# Binding a RelE/ParE-family toxin with a nanobody: variant-by-variant notes

The target was a type II toxin-antitoxin system toxin of the RelE/ParE family, from Methanoregulaceae. In such systems, a partner antitoxin normally holds the toxin in check.

Target sequence (possibly one domain of the protein): MPWTLIYSPRAFHQIRDLPEATRKRVLEKLEGLADKPLLHLRKLKDSPLYSFRTGDYRVLCALSTKKLIICVVKIGHRKNVYKDI

Starting nanobody, 126 residues: EVQLLESGGGLVQAGDSLRLSCAASGRTDLIAVMGWFRQAPGKEREFVAAIGWGLGRTYYADSVKGRFTISRDNAKNTVYLQMNSLKPEDTAIYYCAAIDLSRPQVPGSEEFYSYWGQGTQVTVSS

Co-folded model of the target and the binder:
């Protein structure tokens, strides 16, 4: 059964502000994670969050293995995305 | 805001085919899923088919698998429902609907669809 994709309010606003090509690429990769997210995500050191990269952008996710939920928490440029997490 | 406009409904005979279209306008860049629901007289609205806006993964209700095909044209922000081998039981108002990125992406669950068209009538006579 595929995992359910949801966005935090912050991540939803960040998606809206991405350049169009970047937004399409991020959304395609997120949809592609739905069957087996742990194969494609990297666990962050000293954090419960996971990430993947696309170009200069990073997408941070929280996973619930009990509920099969991928929650997109934050999206941003690699230089800034790890602030305040 | 997203606006959805269905077209292509009509009266056909059992065994015929019909193609529905749904054109999306407005902030279509935030759509995650587009789908079709239908409501027959005296019945609850039910899921028919959906397509993801990213990779184009398709989802179908068991009652239509093998007969209906959902497809999309991203350049026109339009989805299509090709309905083949129509039965009298397919008679309903067909609604186009969309889930945007602010909602959980569960294609078969109508409660997560934020945008709805006015519907188009499909009538299949025996």
């Amino acid at each position: 059964m595929p995992w359910t994709l949801i966005y935090s309010p912050r991540a939803f606003h960040q998606i809206r502000d991405l350049p169009e090509a970047t937004r399409k690429r991020v959304l395609e990769k997120l949809e592609g994670l739905a069957d087996k997210p742990l194969l494609h995500l990297r666990k962050l050191k000293d954090s419960p969050l996971y990430s993947f990269r696309t170009g200069d952008y990073r997408v941070l996710c929280a996973l619930s293995t009990k509920k099969l939920i991928i929650c997109v928490v934050k999206i941003g440029h690699r230089k800034n995305v790890y602030k305040d997490i | 805001e997203v606006q959805l406009l269905e077209s292509g409904g009509g009266l056909v005979q059992a065994g015929d085919s019909l193609r529905l279209s749904c054109a999306a306008s407005g902030r279509t860049d935030l759509i995650a899923v587009m789908g079709w629901f239908r409501q027959a007289p005296g019945k609850e609205r039910e899921f028919v088919a959906a397509i993801g806006w990213g990779l184009g993964r398709t989802y179908y209700a068991d009652s239509v698998k093998g007969r209906f095909t959902i497809s999309r044209d991203n350049a026109k922000n339009t989805v299509y429902l090709q309905m083949n081998s129509l039965k009298p039981e397919d008679t309903a108002i067909y609604y186009c609907a969309a889930i945007d990125l602010s909602r959980p992406q569960v294609p078969g669950s109508e409660e997560f669809y934020s945008y709805w068209g006015q519907g188009t009538q499909v009538t299949v006579s025996s």

Both chains are numbered sequentially as shown, so the nanobody numbers do not follow an antibody scheme. The structures are predicted, and the binding changes are a computational model's estimates from those predicted interfaces; nothing here was measured.

The starting nanobody sat across target helices and a nearby strand, using all three CDRs. In CDR1, Asp29 formed a salt bridge with target Arg23, and Leu30 lay against target Arg16. In CDR2, the backbones of Gly54 and Leu55 hydrogen-bonded to target Glu31, Leu55 also contacted target Glu28, and Arg57 paired with target Asp35. In CDR3, Leu101 sat among target Tyr7, Phe12, Ile15 and Leu27, with Ser102 also against Phe12. Pro104 met target Ile6, and Gln105 shared a backbone-to-backbone hydrogen bond with target Leu5.

Each variant below was built on the parent sequence, meaning the best design up to that point.

## 1. p.Leu101Trp and p.Gln105Ile

Both mutations were in CDR3. Leu101 filled the greasy contact with target Tyr7, Phe12, Ile15 and Leu27, while Gln105 lay against target Leu5 and held it by a backbone hydrogen bond.

The pair was predicted to weaken binding, so the parent sequence stayed as it was. The model gave no trustworthy placement for either new side chain. Tryptophan may simply have been too large for the space leucine occupied, but the two effects cannot be separated.

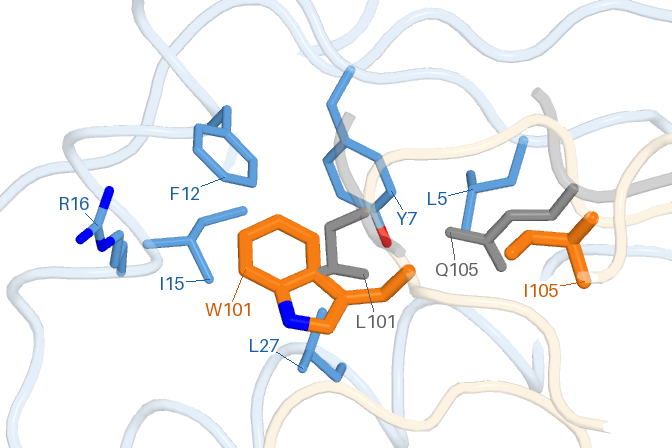
Close-up of p.Leu101Trp and p.Gln105Ile with target Leu5, Tyr7, Phe12, Ile15, Arg16 and Leu27; the old side chains are gray, the new ones orange and the target's residues blue. In every panel, a dashed line is a polar contact in that particular model; only those that persist from model to model count as bonds in the text.

## 2. p.Leu55Phe and p.Arg103Phe

Leu55 in CDR2 rested on target Glu28 and Glu31 and gave Glu31 a backbone hydrogen bond. Arg103 in CDR3 made only marginal contact with target Leu5.

This variant was expected to reduce affinity and was not kept. Its pose was too uncertain to read new contacts from, so the result has no clear structural explanation, and neither phenylalanine can be singled out.

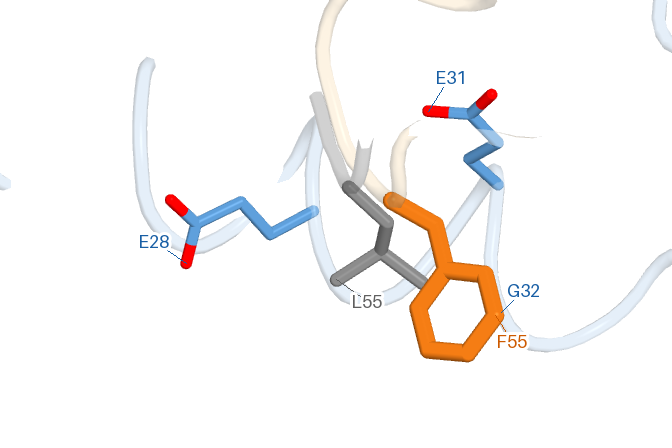
Close-up of p.Leu55Phe with target Glu28, Glu31 and Gly32.

## 3. p.Arg57Lys and p.Arg103Asn

Arg57 in CDR2 formed a salt bridge with target Asp35. Arg103 was again the marginal neighbor of target Leu5.

Predicted affinity decreased, and the parent sequence was unchanged. Lysine keeps the positive charge, so loss of charge at position 57 cannot be the explanation. Without a dependable pose, the cause stayed open.

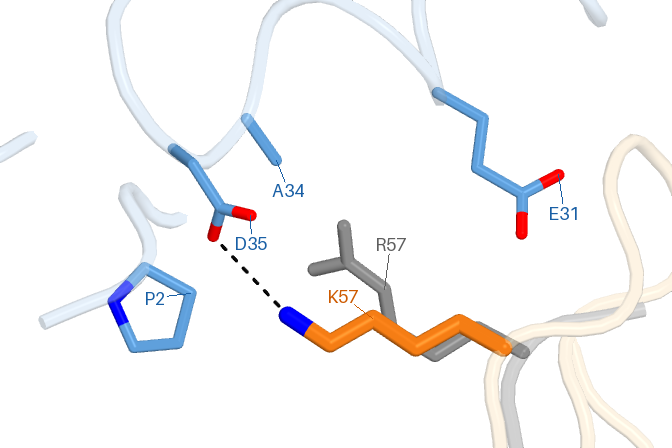
Close-up of p.Arg57Lys with target Pro2, Glu31, Ala34 and Asp35.

## 4. p.Gly54Ala

Gly54 in CDR2 had no side chain to offer; its contact was a backbone hydrogen bond to target Glu31.

This single mutation was predicted to strengthen binding by a large margin, and Ala54 was carried forward. The backbone bond remained, and the new methyl group touched target Leu27 and Glu28. Arg57 also gained contact with Glu31, although Asp29 lost its packing on Arg23 and Leu55 its packing on Glu28. The likely benefit was a small nonpolar contact where there had been none.

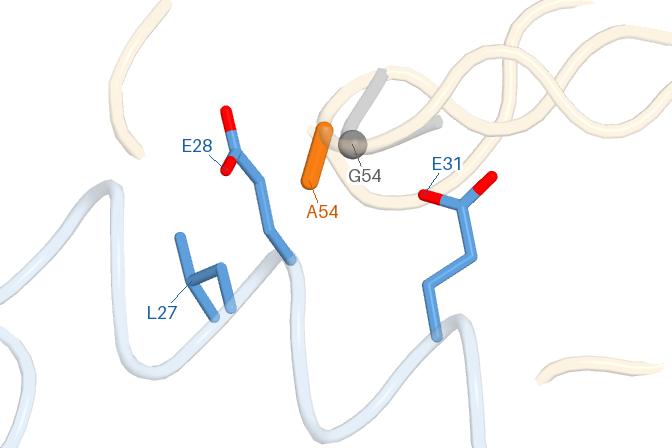
Close-up of p.Gly54Ala with target Leu27, Glu28 and Glu31.

## 5. p.Ala54Thr and p.Arg103Met

Ala54 now touched target Leu27 and Glu28 and kept its backbone hydrogen bond to Glu31. Arg103 still barely reached target Leu5.

Binding was predicted to weaken sharply, so Ala54 and Arg103 were retained. Thr54 added a side-chain hydrogen bond to Glu31 but lost contact with Leu27. The backbone hydrogen bonds from Gly56 and Arg57 to Glu31 disappeared, as did Arg57's packing there, and Met103 had no steady contact. One new polar bond probably did not repay those losses, though the share due to each mutation is unknown.

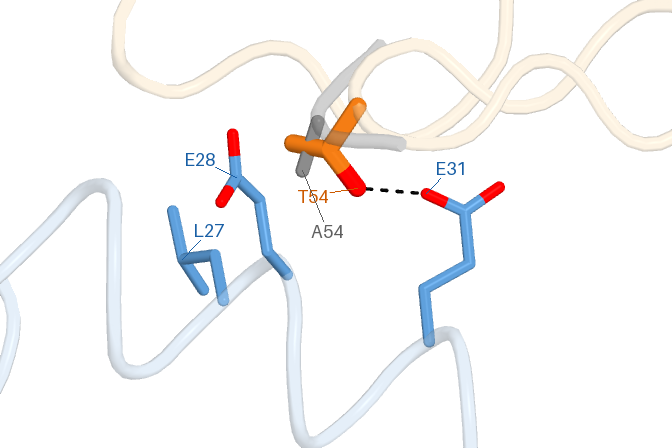
Close-up of p.Ala54Thr with target Leu27, Glu28 and Glu31.

## 6. p.Gln105Thr

Gln105 packed its side chain on target Leu5 and shared a backbone-to-backbone hydrogen bond with it.

The mutation was expected to enhance affinity, and Thr105 joined the parent sequence. The backbone bond survived, while the side-chain packing on Leu5 did not. Asp29 packed on target Arg23 again, and Arg27 came near that same arginine, a pairing of like charges. These contacts do not clearly account for the gain.

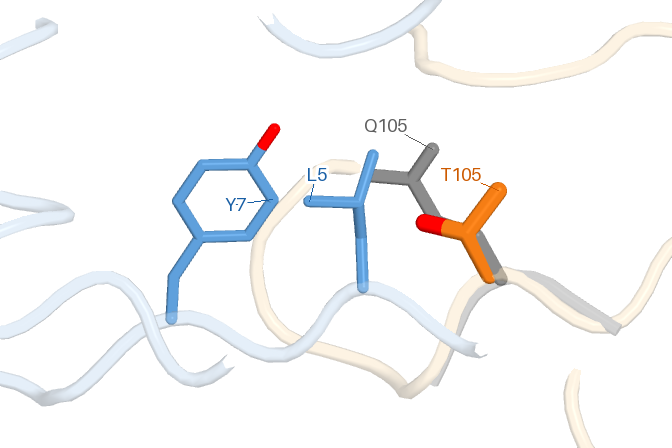
Close-up of p.Gln105Thr with target Leu5 and Tyr7.

## 7. p.Leu30Ala and p.Leu101Lys

Leu30 in CDR1 lay against target Phe12 and Arg16. Leu101 remained among target Tyr7, Phe12, Ile15 and Leu27.

Predicted affinity decreased greatly, and both leucines stayed. No reliable pose was available for the new residues. Placing lysine's charge in a mostly nonpolar setting is a plausible cause, but the shortened side chain at position 30 may have contributed.

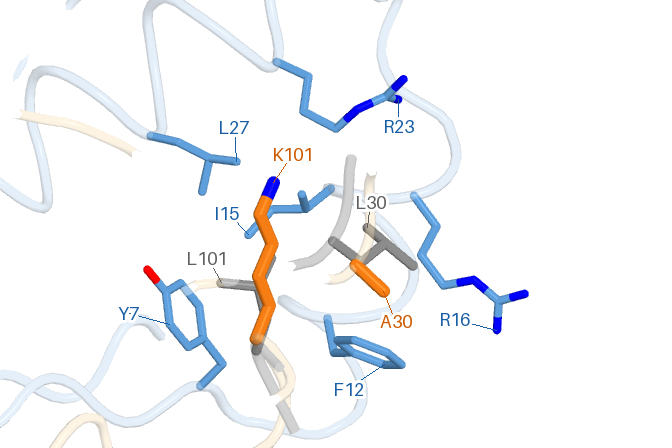
Close-up of p.Leu101Lys and p.Leu30Ala, laid onto the earlier design's pose, with target Tyr7, Phe12, Ile15, Arg16, Arg23 and Leu27.

## 8. p.Asp29Tyr

Asp29 in CDR1 both packed on target Arg23 and formed a salt bridge with it.

The variant was predicted to weaken binding, and Asp29 was kept. Tyr29 still packed on Arg23 but could not replace the salt bridge. Thr105 gained packing on target Leu5 and a side-chain hydrogen bond to its backbone, and Arg27 no longer sat close to Arg23. Losing the opposite charge probably outweighed these changes.

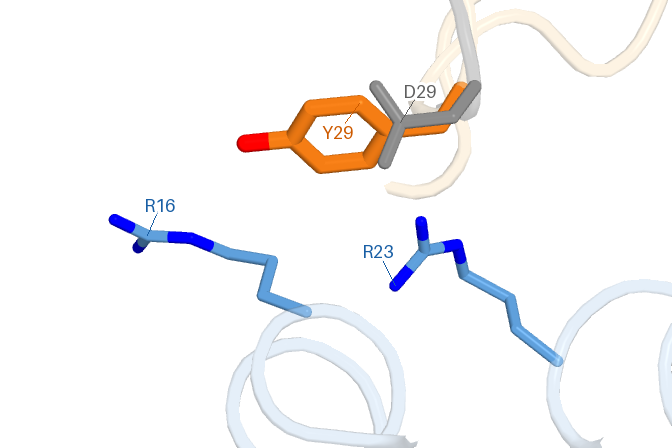
Close-up of p.Asp29Tyr with target Arg16 and Arg23.

## 9. p.Ala54Tyr and p.Ser114Leu

Ala54 touched target Leu27 and Glu28 and hydrogen-bonded to Glu31 through its backbone. Ser114, in CDR3, had no steady contact with the target.

Together the mutations were predicted to strengthen binding, and both entered the parent sequence. Tyr54 kept the earlier contacts and added target Lys24, while Leu114 still touched nothing steadily. Arg57's backbone hydrogen bond to Glu31 and Ser102's packing on Phe12 were lost. The broader aromatic surface at position 54 is the likelier source of the gain, but neither mutation was tested alone.

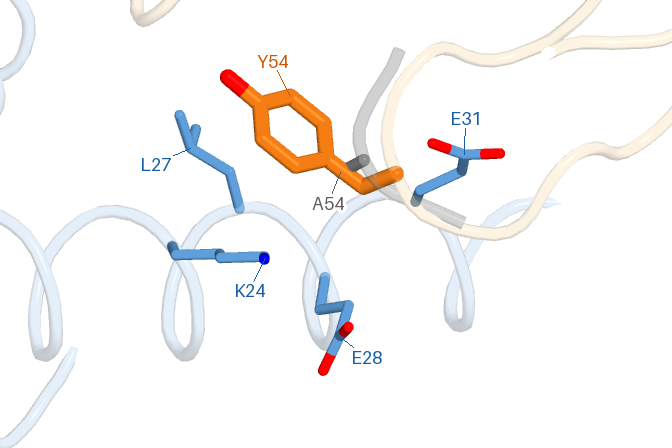
Close-up of p.Ala54Tyr with target Lys24, Leu27, Glu28 and Glu31.

## 10. p.Gly52Ala

Gly52 in CDR2 only grazed target Glu31.

Predicted affinity was essentially unchanged, and Gly52 was kept. Ala52 packed on Glu31, Arg57 reached target Pro2, and Thr105 gained packing on Leu5 plus a side-chain hydrogen bond to its backbone. The additional contacts evidently carried little weight in the prediction.

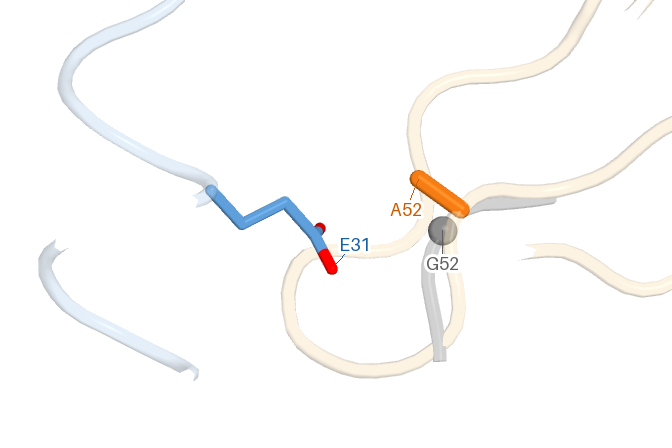
Close-up of p.Gly52Ala with target Glu31.

## 11. p.Arg27Leu

Arg27 in CDR1 sat near target Arg23, positive charge facing positive charge.

No real change in binding was predicted, so the arginine stayed. Leu27 made no steady contact. Arg57 regained a backbone hydrogen bond to target Glu31, but Asp29 now lay close to target Glu20, another like-charge pairing. Relief at one site may have been offset at the other.

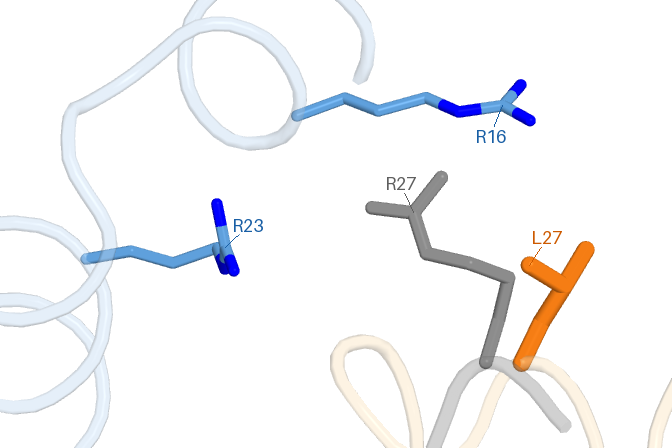
Close-up of p.Arg27Leu with target Arg16 and Arg23.

## 12. p.Gly52Asn and p.Val106Tyr

Gly52 still made its slight contact with target Glu31, and Val106 in CDR3 packed on target Thr4.

The double variant was expected to reduce affinity severely, and neither mutation was kept. Asn52 packed on Glu31, Tyr106 still met Thr4, and Thr105 gained a side-chain hydrogen bond to the Leu5 backbone. Gly56 lost its backbone hydrogen bond to Glu31. That loss alone hardly explains so large a drop, and the pair leaves the responsible mutation unidentified.

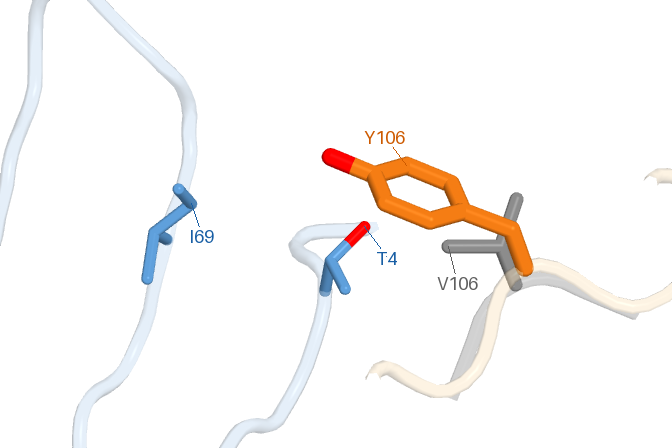
Close-up of p.Val106Tyr with target Thr4 and Ile69.

## 13. p.Leu55Tyr

Leu55 packed on target Glu28 and Glu31, with a backbone hydrogen bond to Glu31.

The prediction barely moved, and leucine remained. Tyr55 preserved all of those contacts and added target Gly32. Arg57 also reached Pro2 and formed new hydrogen bonds with Glu31. Tyrosine seems to have been an acceptable substitute here, without a predicted advantage.

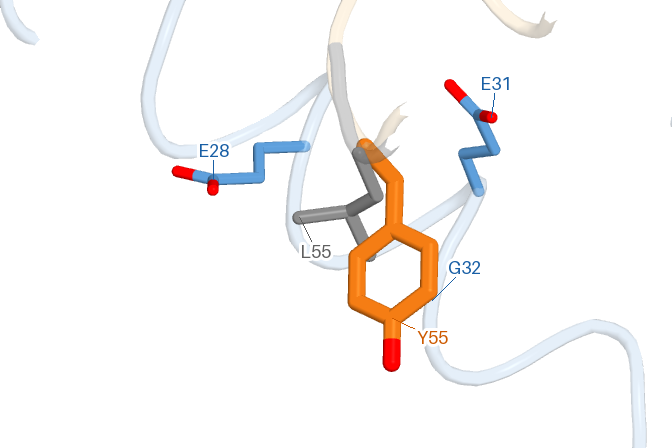
Close-up of p.Leu55Tyr with target Glu28, Glu31 and Gly32.

## 14. p.Tyr54Lys and p.Thr105Ile

Tyr54 covered target Lys24, Leu27 and Glu28 and held Glu31 through its backbone. Thr105 kept the backbone-to-backbone hydrogen bond with target Leu5.

Binding was predicted to weaken greatly, and the parent sequence stood. Lys54 lost contact with Lys24 but kept the others; Ile105 retained its backbone bond and packed on Leu5. Arg57 gained Pro2 and Ser102 gained Phe12, while Asp29 lost its packing on Arg23. Replacing an aromatic ring with a positive charge near Lys24 was probably unfavorable, though isoleucine's share is unknown.

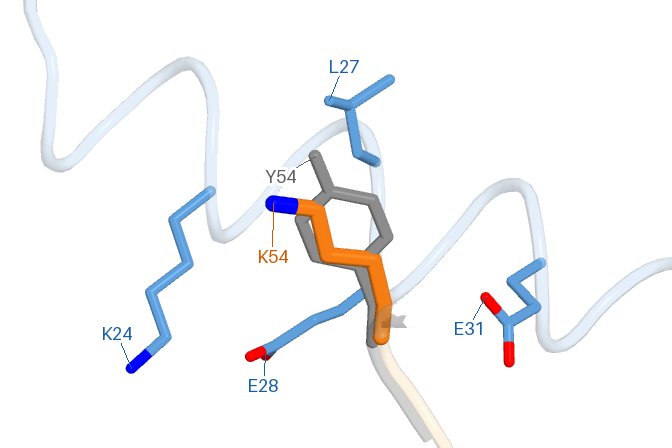
Close-up of p.Tyr54Lys with target Lys24, Leu27, Glu28 and Glu31.

## 15. p.Leu101Tyr

Leu101 was still surrounded by target Tyr7, Phe12, Ile15 and Leu27.

The mutation was expected to reduce affinity, and leucine was retained. Tyr101 kept all four neighbors, added Arg16 and hydrogen-bonded to its backbone. Ser102 and Arg57 gained packing, and Thr105 a hydrogen bond, while Leu30 lost Phe12. The contact changes do not explain the decline; a larger, more polar side chain may have suited this mostly nonpolar site less well.

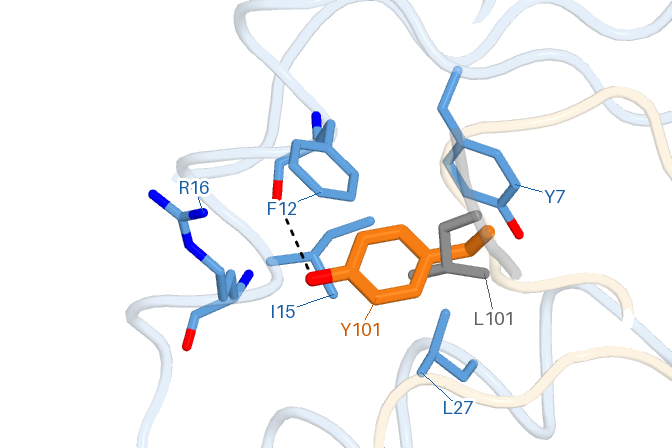
Close-up of p.Leu101Tyr with target Tyr7, Phe12, Ile15, Arg16 and Leu27.

## 16. p.Pro104Asp

Pro104 in CDR3 packed on target Ile6.

Predicted affinity decreased, and proline stayed. Asp104 still touched Ile6, and Thr105 packed on Leu5, but Val106 lost its contact with Thr4. A charged side chain was probably a poorer partner for isoleucine than proline was.

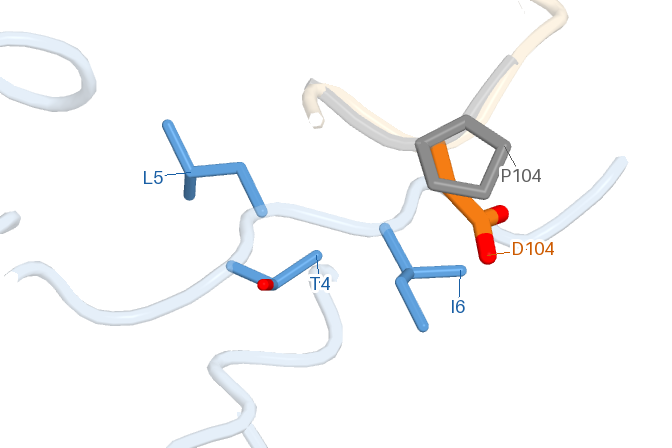
Close-up of p.Pro104Asp with target Thr4, Leu5 and Ile6.

## The best design

The best design was the parent sequence established with p.Ala54Tyr and p.Ser114Leu. Relative to the start, it carried p.Gly54Tyr, p.Gln105Thr and p.Ser114Leu, and its predicted binding was far stronger.

Final nanobody sequence: EVQLLESGGGLVQAGDSLRLSCAASGRTDLIAVMGWFRQAPGKEREFVAAIGWYLGRTYYADSVKGRFTISRDNAKNTVYLQMNSLKPEDTAIYYCAAIDLSRPTVPGSEEFYLYWGQGTQVTVSS

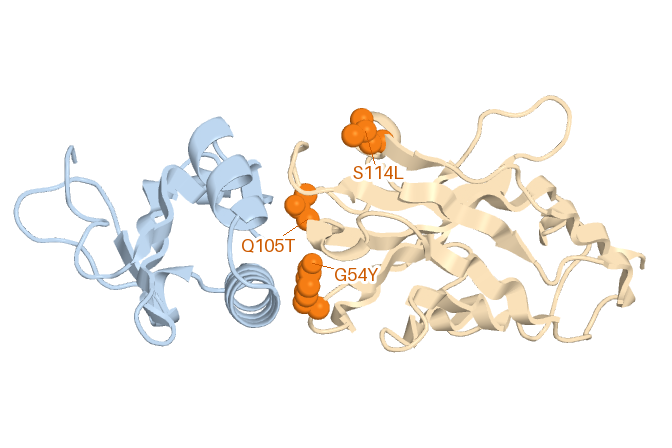
The whole final complex, with the target pale blue, the nanobody pale orange and the side chains that differ from the start shown as orange spheres.

## What this target wants from a binder

The predictions favor a nonpolar center. Leucine at binder position 101 suited target Tyr7, Phe12, Ile15 and Leu27; tyrosine alone was worse, and tryptophan and lysine each appeared in weaker pairs. Leu30 supports this area, but it was tested only alongside the lysine change.

Position 54 offered the clearest opportunity. Alanine improved on glycine, and tyrosine, arriving with Leu114, did better still against target Lys24, Leu27 and Glu28. Threonine and lysine there are best avoided, with the caveat that each came with a second mutation.

At the edges, the predictions favor an acid at position 29 facing target Arg23. Arg57 is worth keeping opposite Asp35, although its lysine replacement was never isolated. Proline at 104 suited Ile6 better than aspartate did. Threonine at 105 beat glutamine while keeping the backbone bond to Leu5; isoleucine appeared only in losing pairs. Val106 is a cautious keep, since tyrosine was tried only with Asn52.

Positions 27 and 55 looked more tolerant: leucine at 27 and tyrosine at 55 changed little, though phenylalanine at 55 was part of a weaker pair. Alanine at 52 was also neutral. More contacts did not reliably mean stronger predicted binding, so the character of a side chain deserves as much attention as its reach.